The target is a phage tail tube protein.

Target sequence: MPSTAISAQGSTVSIGTTSGSALTITAVSLTNPCRVTLSAVTALNKGDVITIAGVVGTTQLNGNSFVVQYIEPTTKIVTLAGLDATGYTTYTSGGTATPVQWTKISNVKSYSGFDGSASEIERTNFDSTAKEFILGLFDPGAFAIEVDQDNSDAGQLALMTALVTGVAKNFKLILPNGNTATFTAYVKKFNSQGAVDQAIRRSAELRISGSITWA

Starting minibinder sequence: SEKEKKIEALMLKNLAMHYDFSQSMQAIAEKYGAGKDKKKMEAEMRAEYEKFKAELKEWRKEMKEAKAQ

In silico complex, binder last:
Amino acid sequence: MPSTAISAQGSTVSIGTTSGSALTITAVSLTNPCRVTLSAVTALNKGDVITIAGVVGTTQLNGNSFVVQYIEPTTKIVTLAGLDATGYTTYTSGGTATPVQWTKISNVKSYSGFDGSASEIERTNFDSTAKEFILGLFDPGAFAIEVDQDNSDAGQLALMTALVTGVAKNFKLILPNGNTATFTAYVKKFNSQGAVDQAIRRSAELRISGSITWA
Amino acid sequence: SEKEKKIEALMLKNLAMHYDFSQSMQAIAEKYGAGKDKKKMEAEMRAEYEKFKAELKEWRKEMKEAKAQ
């Protein structure tokens, strides 16, 4: 029995597999954290990852990805986690925000917590900008997910694809209370752990790259 | 077992600590808004970071103790 396992009951784990439809940017606020106004937000949720391109004026946003911290649905204003835009150039026009499209990983039974070592915390450069504090500078290290195997599940297939290709993927963990953790990770292993109650149990071992963004 | 229940409770506490730290940093950033008084904002963020670092150090002690039992 894993000494660090947390029951996944009421939680969801999703892997980013493709891009959704681009959303039009209609305004950018030069605030800390930065806010962007979109033409529509009904396809977005907190914890989602968006990539911004084509902005005129506030060009510092282009080519970068951000985690959605908060969405105001009436005004369609979206808060970008950890981004201090107070020194950015004034917004003129244009731009798109393209979200990651999530695929749920089915049959998740448990996951490990985020229990990185103290030495990993001390490697964080404290003299960096306040952005690193807001993004949660703690390096959580490894993250494990245990599933009952389902060979037809798109999420489990995406874990295998990420393992084989070695490409970092976005992951989103939603806790039962709605608290959401978004992070990038490499899939290092996706091995059979033997049968439990006549189901084949598999364990995915993820190496988290960078920090975890909470929303 | 009592050991396993203790460890799971500590892991849930760890998730809550990380969430709370993230929300506190967001609140400090919004309190100071559009770059007004950046030095004061950074001082408050540093204080929250030191508080979080101390809490995590204590959590690691508790986890090590729980695993040894």
């Amino acid at each position: 029995m894993p000494s660090t396992a947390i029951s996944a009951q009421g939680s969801t784990v999703s892997i980013g597999t493709t891009s959704g439809s681009a959303l039009t940017i209609t305004a950018v606020s030069l605030t800390n954290p930065c806010r962007v106004t979109l033409s529509a937000v009904t396809a977005l949720n907190k914890g989602d990852v968006i990539t911004i391109a084509g902005v005129v004026g506030t060009t510092q946003l282009n080519g970068n990805s951000f985690v959605v911290q908060y969405i105001e649905p009436t005004t369609k204003i979206v808060t970008l986690a950890g981004l201090d835009a107070t020194g950015y150039t004034t917004y003129t026009s244009g731009g798109t925000a393209t979200p990651v499209q999530w695929t749920k990983i089915s049959n998740v039974k448990s996951y490990s917590g985020f229990d990185g070592s103290a030495s990993e915390i001390e490697r964080t450069n404290f003299d960096s900008t306040a952005k690193e504090f807001i993004l949660g500078l703690f390096d959580p290290g490894a993250f494990a997910i245990e599933v009952d195997q389902d060979n037809s599940d798109a999420g489990q297939l995406a874990l295998m694809t990420a393992l084989v290709t070695g490409v970092a993927k976005n992951f989103k963990l939603i806790l039962p209370n709605g608290n959401t953790a978004t992070f990038t990770a490499y899939v290092k292993k996706f091995n059979s752990q033997g049968a439990v109650d006549q189901a084949i149990r598999r364990s995915a071992e993820l190496r988290i790259s960078g920090s975890i963004t909470w929303a | 077992s009592e050991k396993e229940k203790k460890i799971e409770a500590l892991m849930l506490k760890n998730l809550a600590m990380h969430y709370d730290f993230s929300q506190s940093m967001q609140a400090i950033a919004e309190k100071y808004g559009a770059g007004k008084d950046k030095k004061k904002m950074e001082a408050e963020m540093r204080a929250e970071y030191e508080k979080f670092k101390a809490e995590l150090k204590e959590w690691r002690k508790e986890m090590k103790e729980a695993k040894a039992q």

All the complexes described here are computed models, and the binding outcomes are predictions drawn from them rather than measurements.

Were the binder to take on H18V, the predicted result would be about the same binding. In the binder's first helix, H18 rests against target F138 and W214, while the smaller valine reaches only W214. Contacts shift elsewhere too, including a new hydrogen bond from binder Y49 to the backbone of target T124, which may offset the loss. The starting design remains the parent, the best design so far, on which the next trial builds.

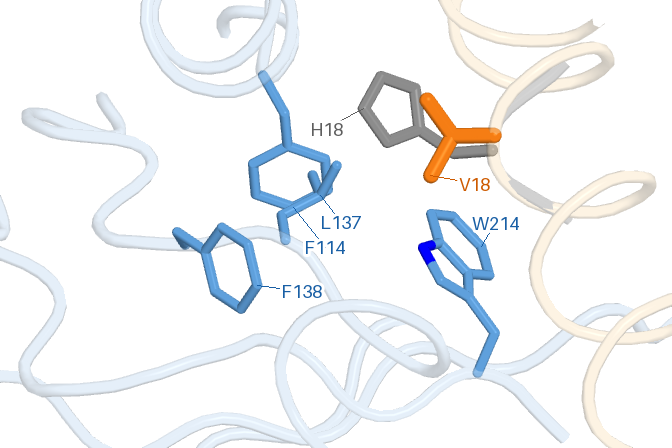
H18V beside target F114, L137, F138 and W214, with the old side chain gray, the new one orange and the target's residues blue. In every panel, a dashed line is a polar contact in that particular model; the text goes by what most predictions agree on, which may be fewer bonds.

Assuming the binder acquires E8L, the complex is expected to be less stable. E8, early in the first helix, only grazes target A5, I6 and S7. Leucine settles against I6, so an added hydrophobic contact is evidently no guarantee of improvement. This position may be exposed enough to prefer a polar side chain, and the parent keeps E8.

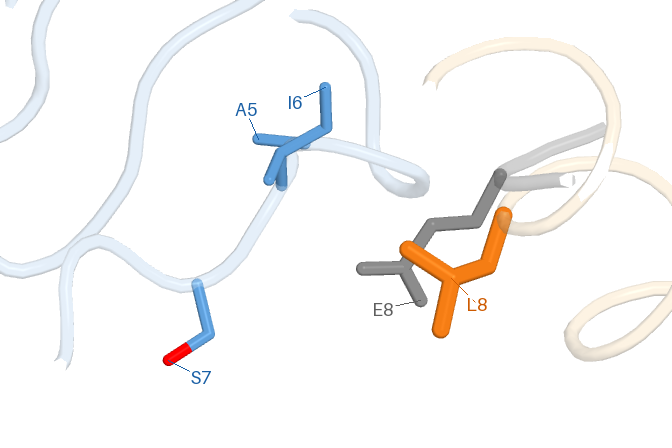
E8L with target A5, I6 and S7.

With M25Q, modelled target engagement is comparable to the parent's. M25 in the first helix lies against target F133 and I134, whereas glutamine just brushes I134. Binder R46 also loses its salt bridge to target D127. These losses cost so little that the contacts are probably secondary, but the mutation offers no advantage and is not kept.

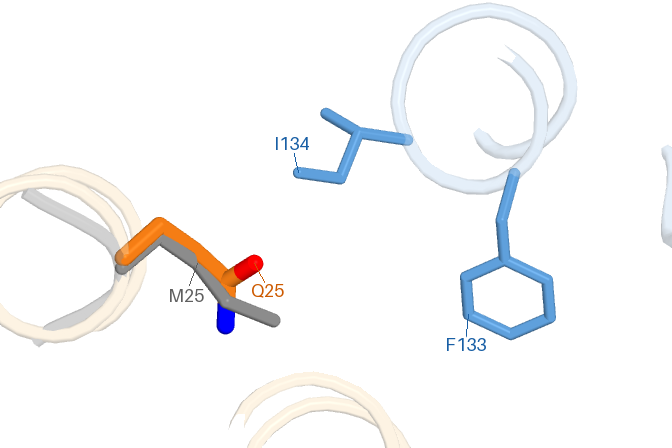
M25Q next to target F133 and I134.

Were the binder to adopt Q26W, the result would be a large loss of predicted binding. Q26, also in the first helix, fits against target P33 and Q69. The tryptophan variant cannot be placed reliably on the target, so its contacts are unknown. A reasonable inference is that the bulky indole ring does not fit here.

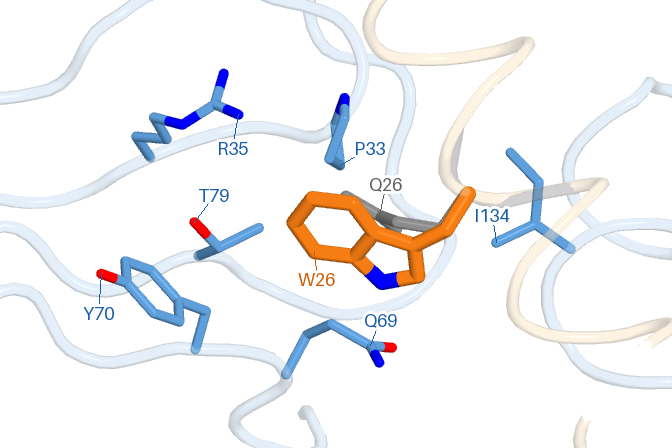
Q26W laid onto the parent's pose, among target P33, R35, Q69 and I134.

If the binder acquires Y19L, the modelled complex becomes far less stable. Y19 extends from the first helix to lie against target N179 and W214. With leucine, no dependable binding arrangement emerges. Leucine is hydrophobic but lacks tyrosine's flat ring and hydroxyl, which suggests that hydrophobicity alone is not enough at this position.

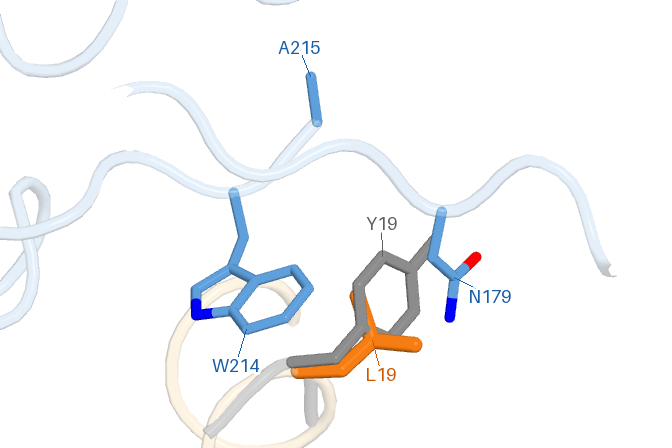
Y19L superimposed on the parent's pose, near target N179, W214 and A215.

The predicted effect of K38S is reduced target engagement. Neither lysine nor serine makes a lasting target contact from this site in the second helix, so direct contacts do not explain the result. One possibility is that the positive charge helps at a distance, since the acidic target residue D84 is nearby.

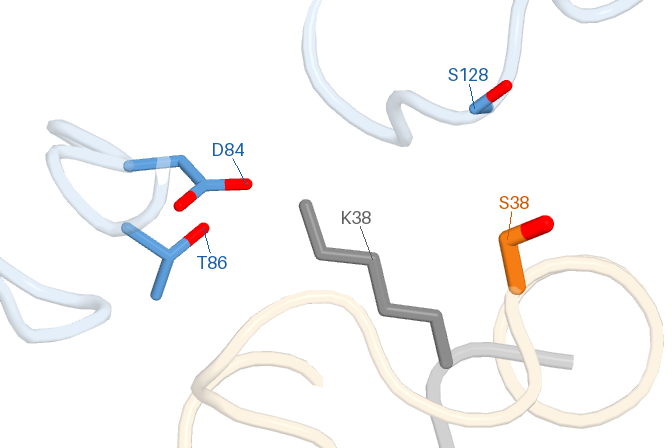
K38S with target D84, T86 and S128.

Were the binder to take on Q26N, predicted binding would improve. Where glutamine leans on target P33 and Q69, asparagine, shorter by one methylene, forms hydrogen bonds to target Q69 and K131. Binder M25 and M45 also come against K131, although the salt bridge from binder R46 to target D127 disappears. The shorter reach seems to position the amide better. Q26N is carried forward into the new parent.

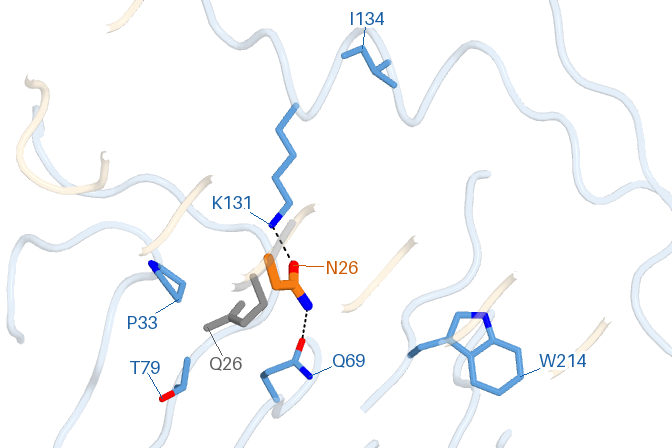
Q26N among target P33, Q69, K131 and I134.

Assuming this parent acquires K38R, the complex should be about as stable as before in the model. Arginine forms a salt bridge with target D84, where lysine has no persistent partner. Taken with the serine trial, this suggests that a long, positive side chain is useful and that either residue will serve. The parent retains K38.

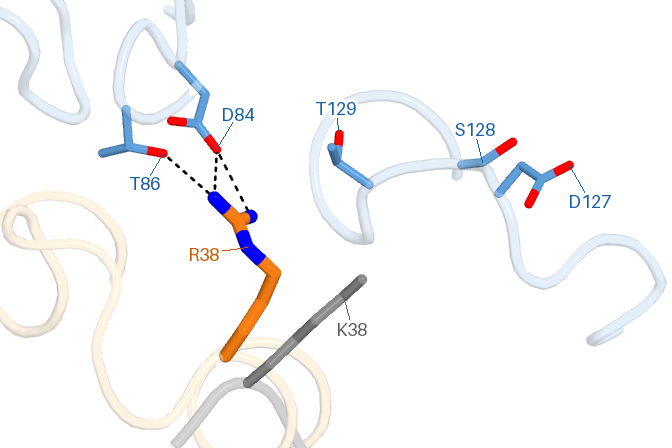
K38R near target D84, T86, D127 and S128.

For N26G, computed engagement is reduced relative to the parent. Glycine has no side chain to hydrogen-bond with target Q69 and K131, and binder M25 and M45 lose their contact with K131 as well. Glycine also tends to destabilize helices, which may contribute. Asparagine's advantage therefore seems to depend on its amide as well as its modest size.

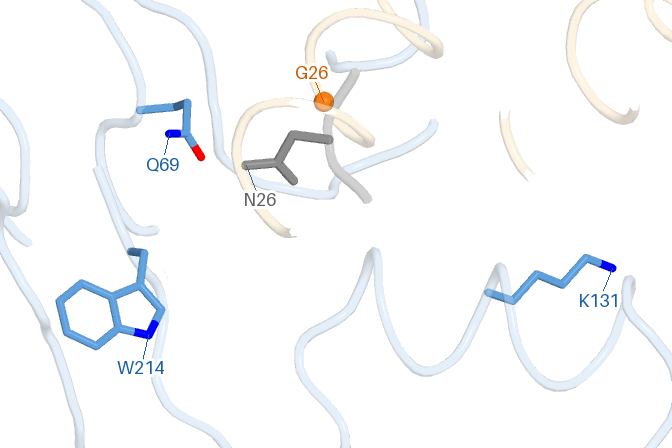
N26G beside target Q69, K131 and W214.

Giving the binder E8M would bring a loss of predicted binding. In the current parent, E8 accepts a hydrogen bond from the backbone of target S7. Methionine exchanges this for nonpolar contact with target I6. As with leucine, the likely lesson is that touching I6 does not compensate for removing the carboxylate.

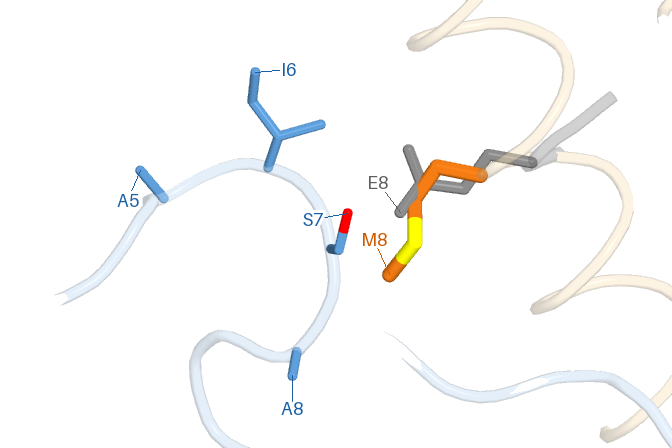
E8M alongside target A5, I6, S7 and A8.

Assuming the binder acquires H18Q, the complex is predicted to be more stable. Histidine in this parent touches target F138 and W214 and hydrogen-bonds to the backbone of target F114. Glutamine keeps the aromatic neighbours but lacks that bond in this model. The binder also shifts on the target, and its N26 loses the hydrogen bond to target K131. The contacts do not explain the gain, though a flexible amide may let the helix seat more comfortably. H18Q joins Q26N in the parent.

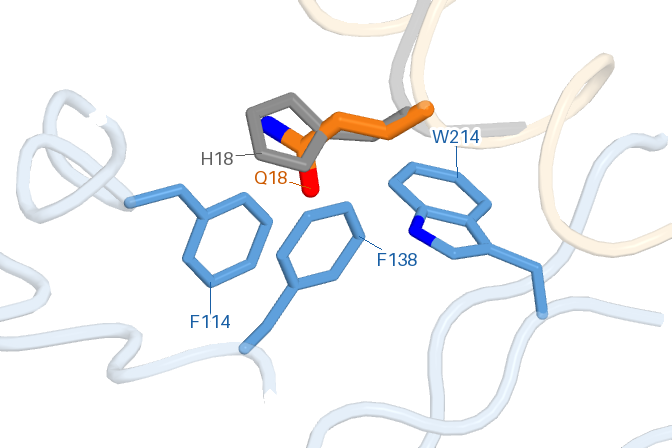
H18Q with target F114, F138 and W214.

The modelled effect of Y19H is weaker engagement than the parent's. Tyrosine lies against target N179, W214 and A215. Histidine retains N179 and W214 and adds a hydrogen bond to N179, but no longer reaches A215. Its smaller, more polar ring is apparently only a partial substitute, although it does less harm than leucine did.

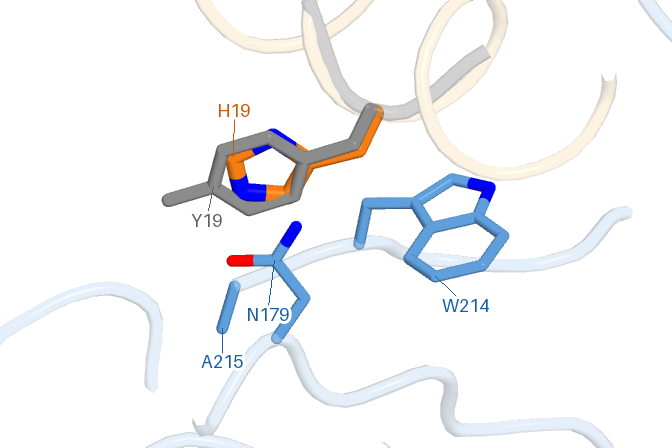
Y19H next to target N179, W214 and A215.

Were the binder to take on L56Y, the expected result would be an improvement in binding. In the parent's second helix, L56 scarcely reaches target I121. Tyrosine rests against target G116 and F138 and hydrogen-bonds to the backbone of target D115 and G116. Loops often leave backbone groups available, and a ring tipped with a hydroxyl seems well suited to reach them. Elsewhere, binder N14 gains a hydrogen bond to the backbone of target F114, and binder K38 pairs with target D84. L56Y is carried forward.

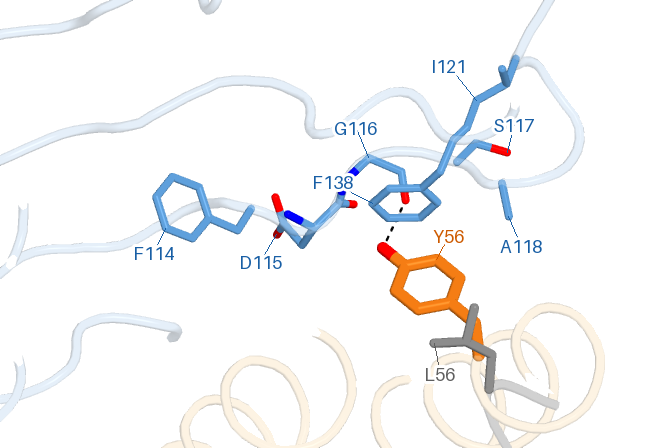
L56Y among target D115, G116, I121 and F138.

If the binder acquires I7Y, the computed complex is less stable. Near the start of the first helix, I7 sits against target T4, while tyrosine contacts target P2 instead. The larger side chain may be trading a close fit for contact with the more mobile tip of the target chain. I7 stays.

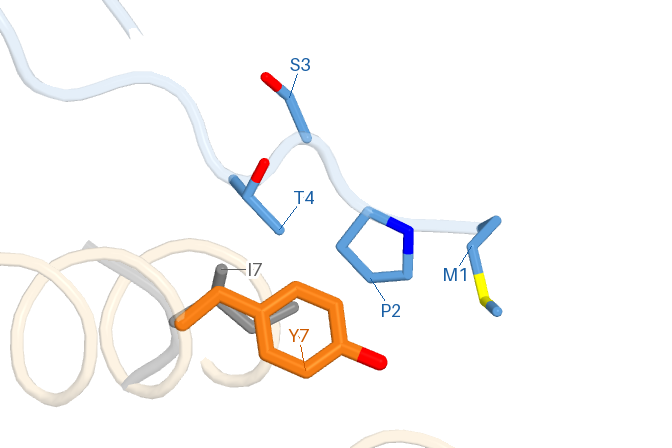
I7Y near target M1, P2, S3 and T4.

With E8F, predicted engagement falls far below the parent's. Glutamate here both touches target I6 and hydrogen-bonds to the backbone of target S7, and phenylalanine keeps only the I6 contact. The disruption spreads along the helix: binder L12 and L15 both lose target I6, and L15 also loses target Y111. The rigid ring probably disturbs neighbouring packing, adding to the cost of the missing carboxylate.

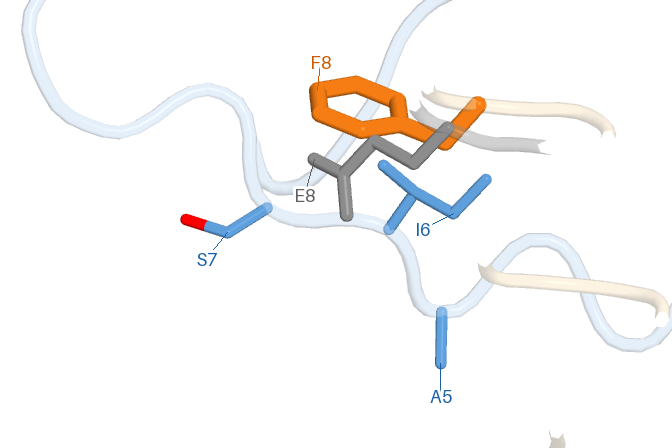
E8F beside target A5, I6 and S7.

Were the binder to adopt L15M, predicted binding would weaken. Both side chains reach from the first helix into the same hydrophobic patch, formed by target I6, Y111, F114, L175 and W214, so their immediate partners do not explain the difference. Among gains and losses elsewhere, binder Y56 gives up its hydrogen bond to target G116, and binder K38 its salt bridge. Branched leucine may fill the patch more snugly than flexible methionine, and it is retained.

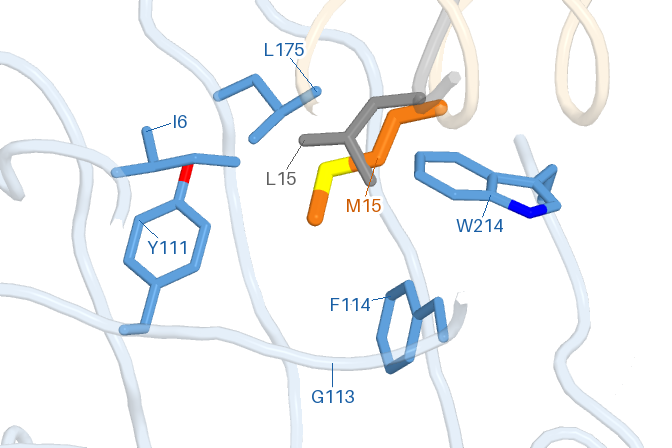
L15M among target I6, Y111, F114, L175 and W214.

Assuming the binder acquires Y19S, the complex is expected to be far less stable. Serine still touches target W214 and hydrogen-bonds to target N179, but loses tyrosine's packing against N179. Binder N14, L15 and K38 each lose a contact too. Of the replacements tried at position 19, only histidine has a ring and only it avoids a large loss, suggesting that a broad aromatic face matters more than an added hydrogen bond.

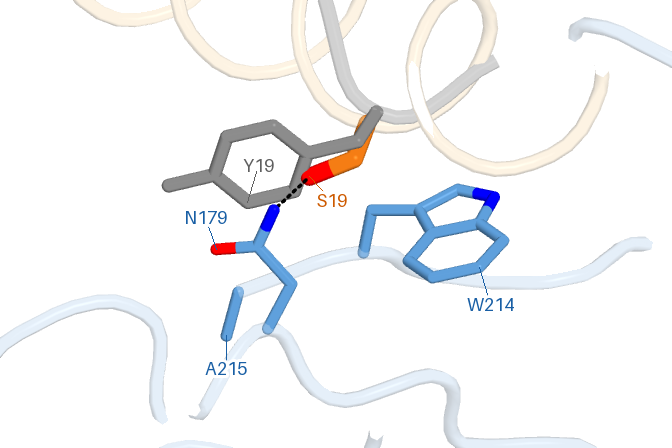
Y19S with target N179, W214 and A215.

The best design overall is Q26N+H18Q+L56Y. It is predicted to bind far better than the starting design, and its interface is modelled with confidence.

Final sequence: SEKEKKIEALMLKNLAMQYDFSQSMNAIAEKYGAGKDKKKMEAEMRAEYEKFKAEYKEWRKEMKEAKAQ

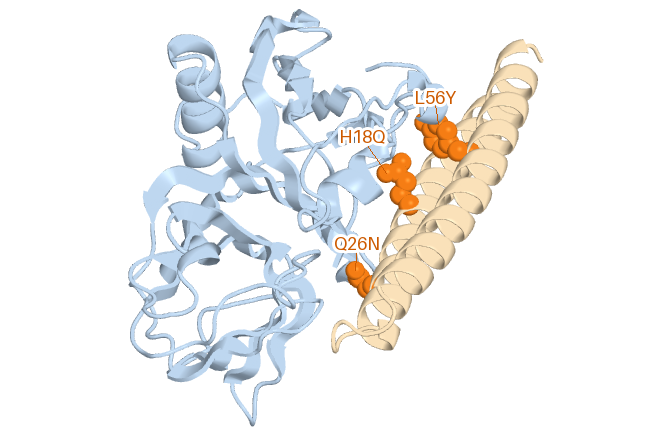
The whole final complex, with the target pale blue, the binder pale orange and the side chains of Q26N+H18Q+L56Y as orange spheres.

Against this target, the predictions favor a first helix that places leucine at position 15, in the hydrophobic patch around target F114, L175 and W214, and tyrosine at 19, against target N179 and W214. Binder I7, M11 and L12 extend the packing over target T4 and I6, though M11 and L12 were never varied. On the second helix, they favor tyrosine at 56, which combines contact with target F138 and hydrogen bonds to the backbone of target D115 and G116.

Around this core, the preferred side chains are polar: glutamate at 8 for the backbone of target S7, asparagine at 26 for target Q69, and lysine or arginine at 38 near target D84. Position 18 does best with glutamine, which lies against target F138 and W214 and, in the final model, also hydrogen-bonds to the backbone of target F114. Position 25 appears more forgiving.

The predictions argue against hydrophobic replacements at 8, smaller or nonaromatic residues at 19, either extreme of size at 26, tyrosine at 7, methionine at 15 and serine at 38. They favor keeping the leucine and aromatic core intact while matching the length of each polar side chain to its partner.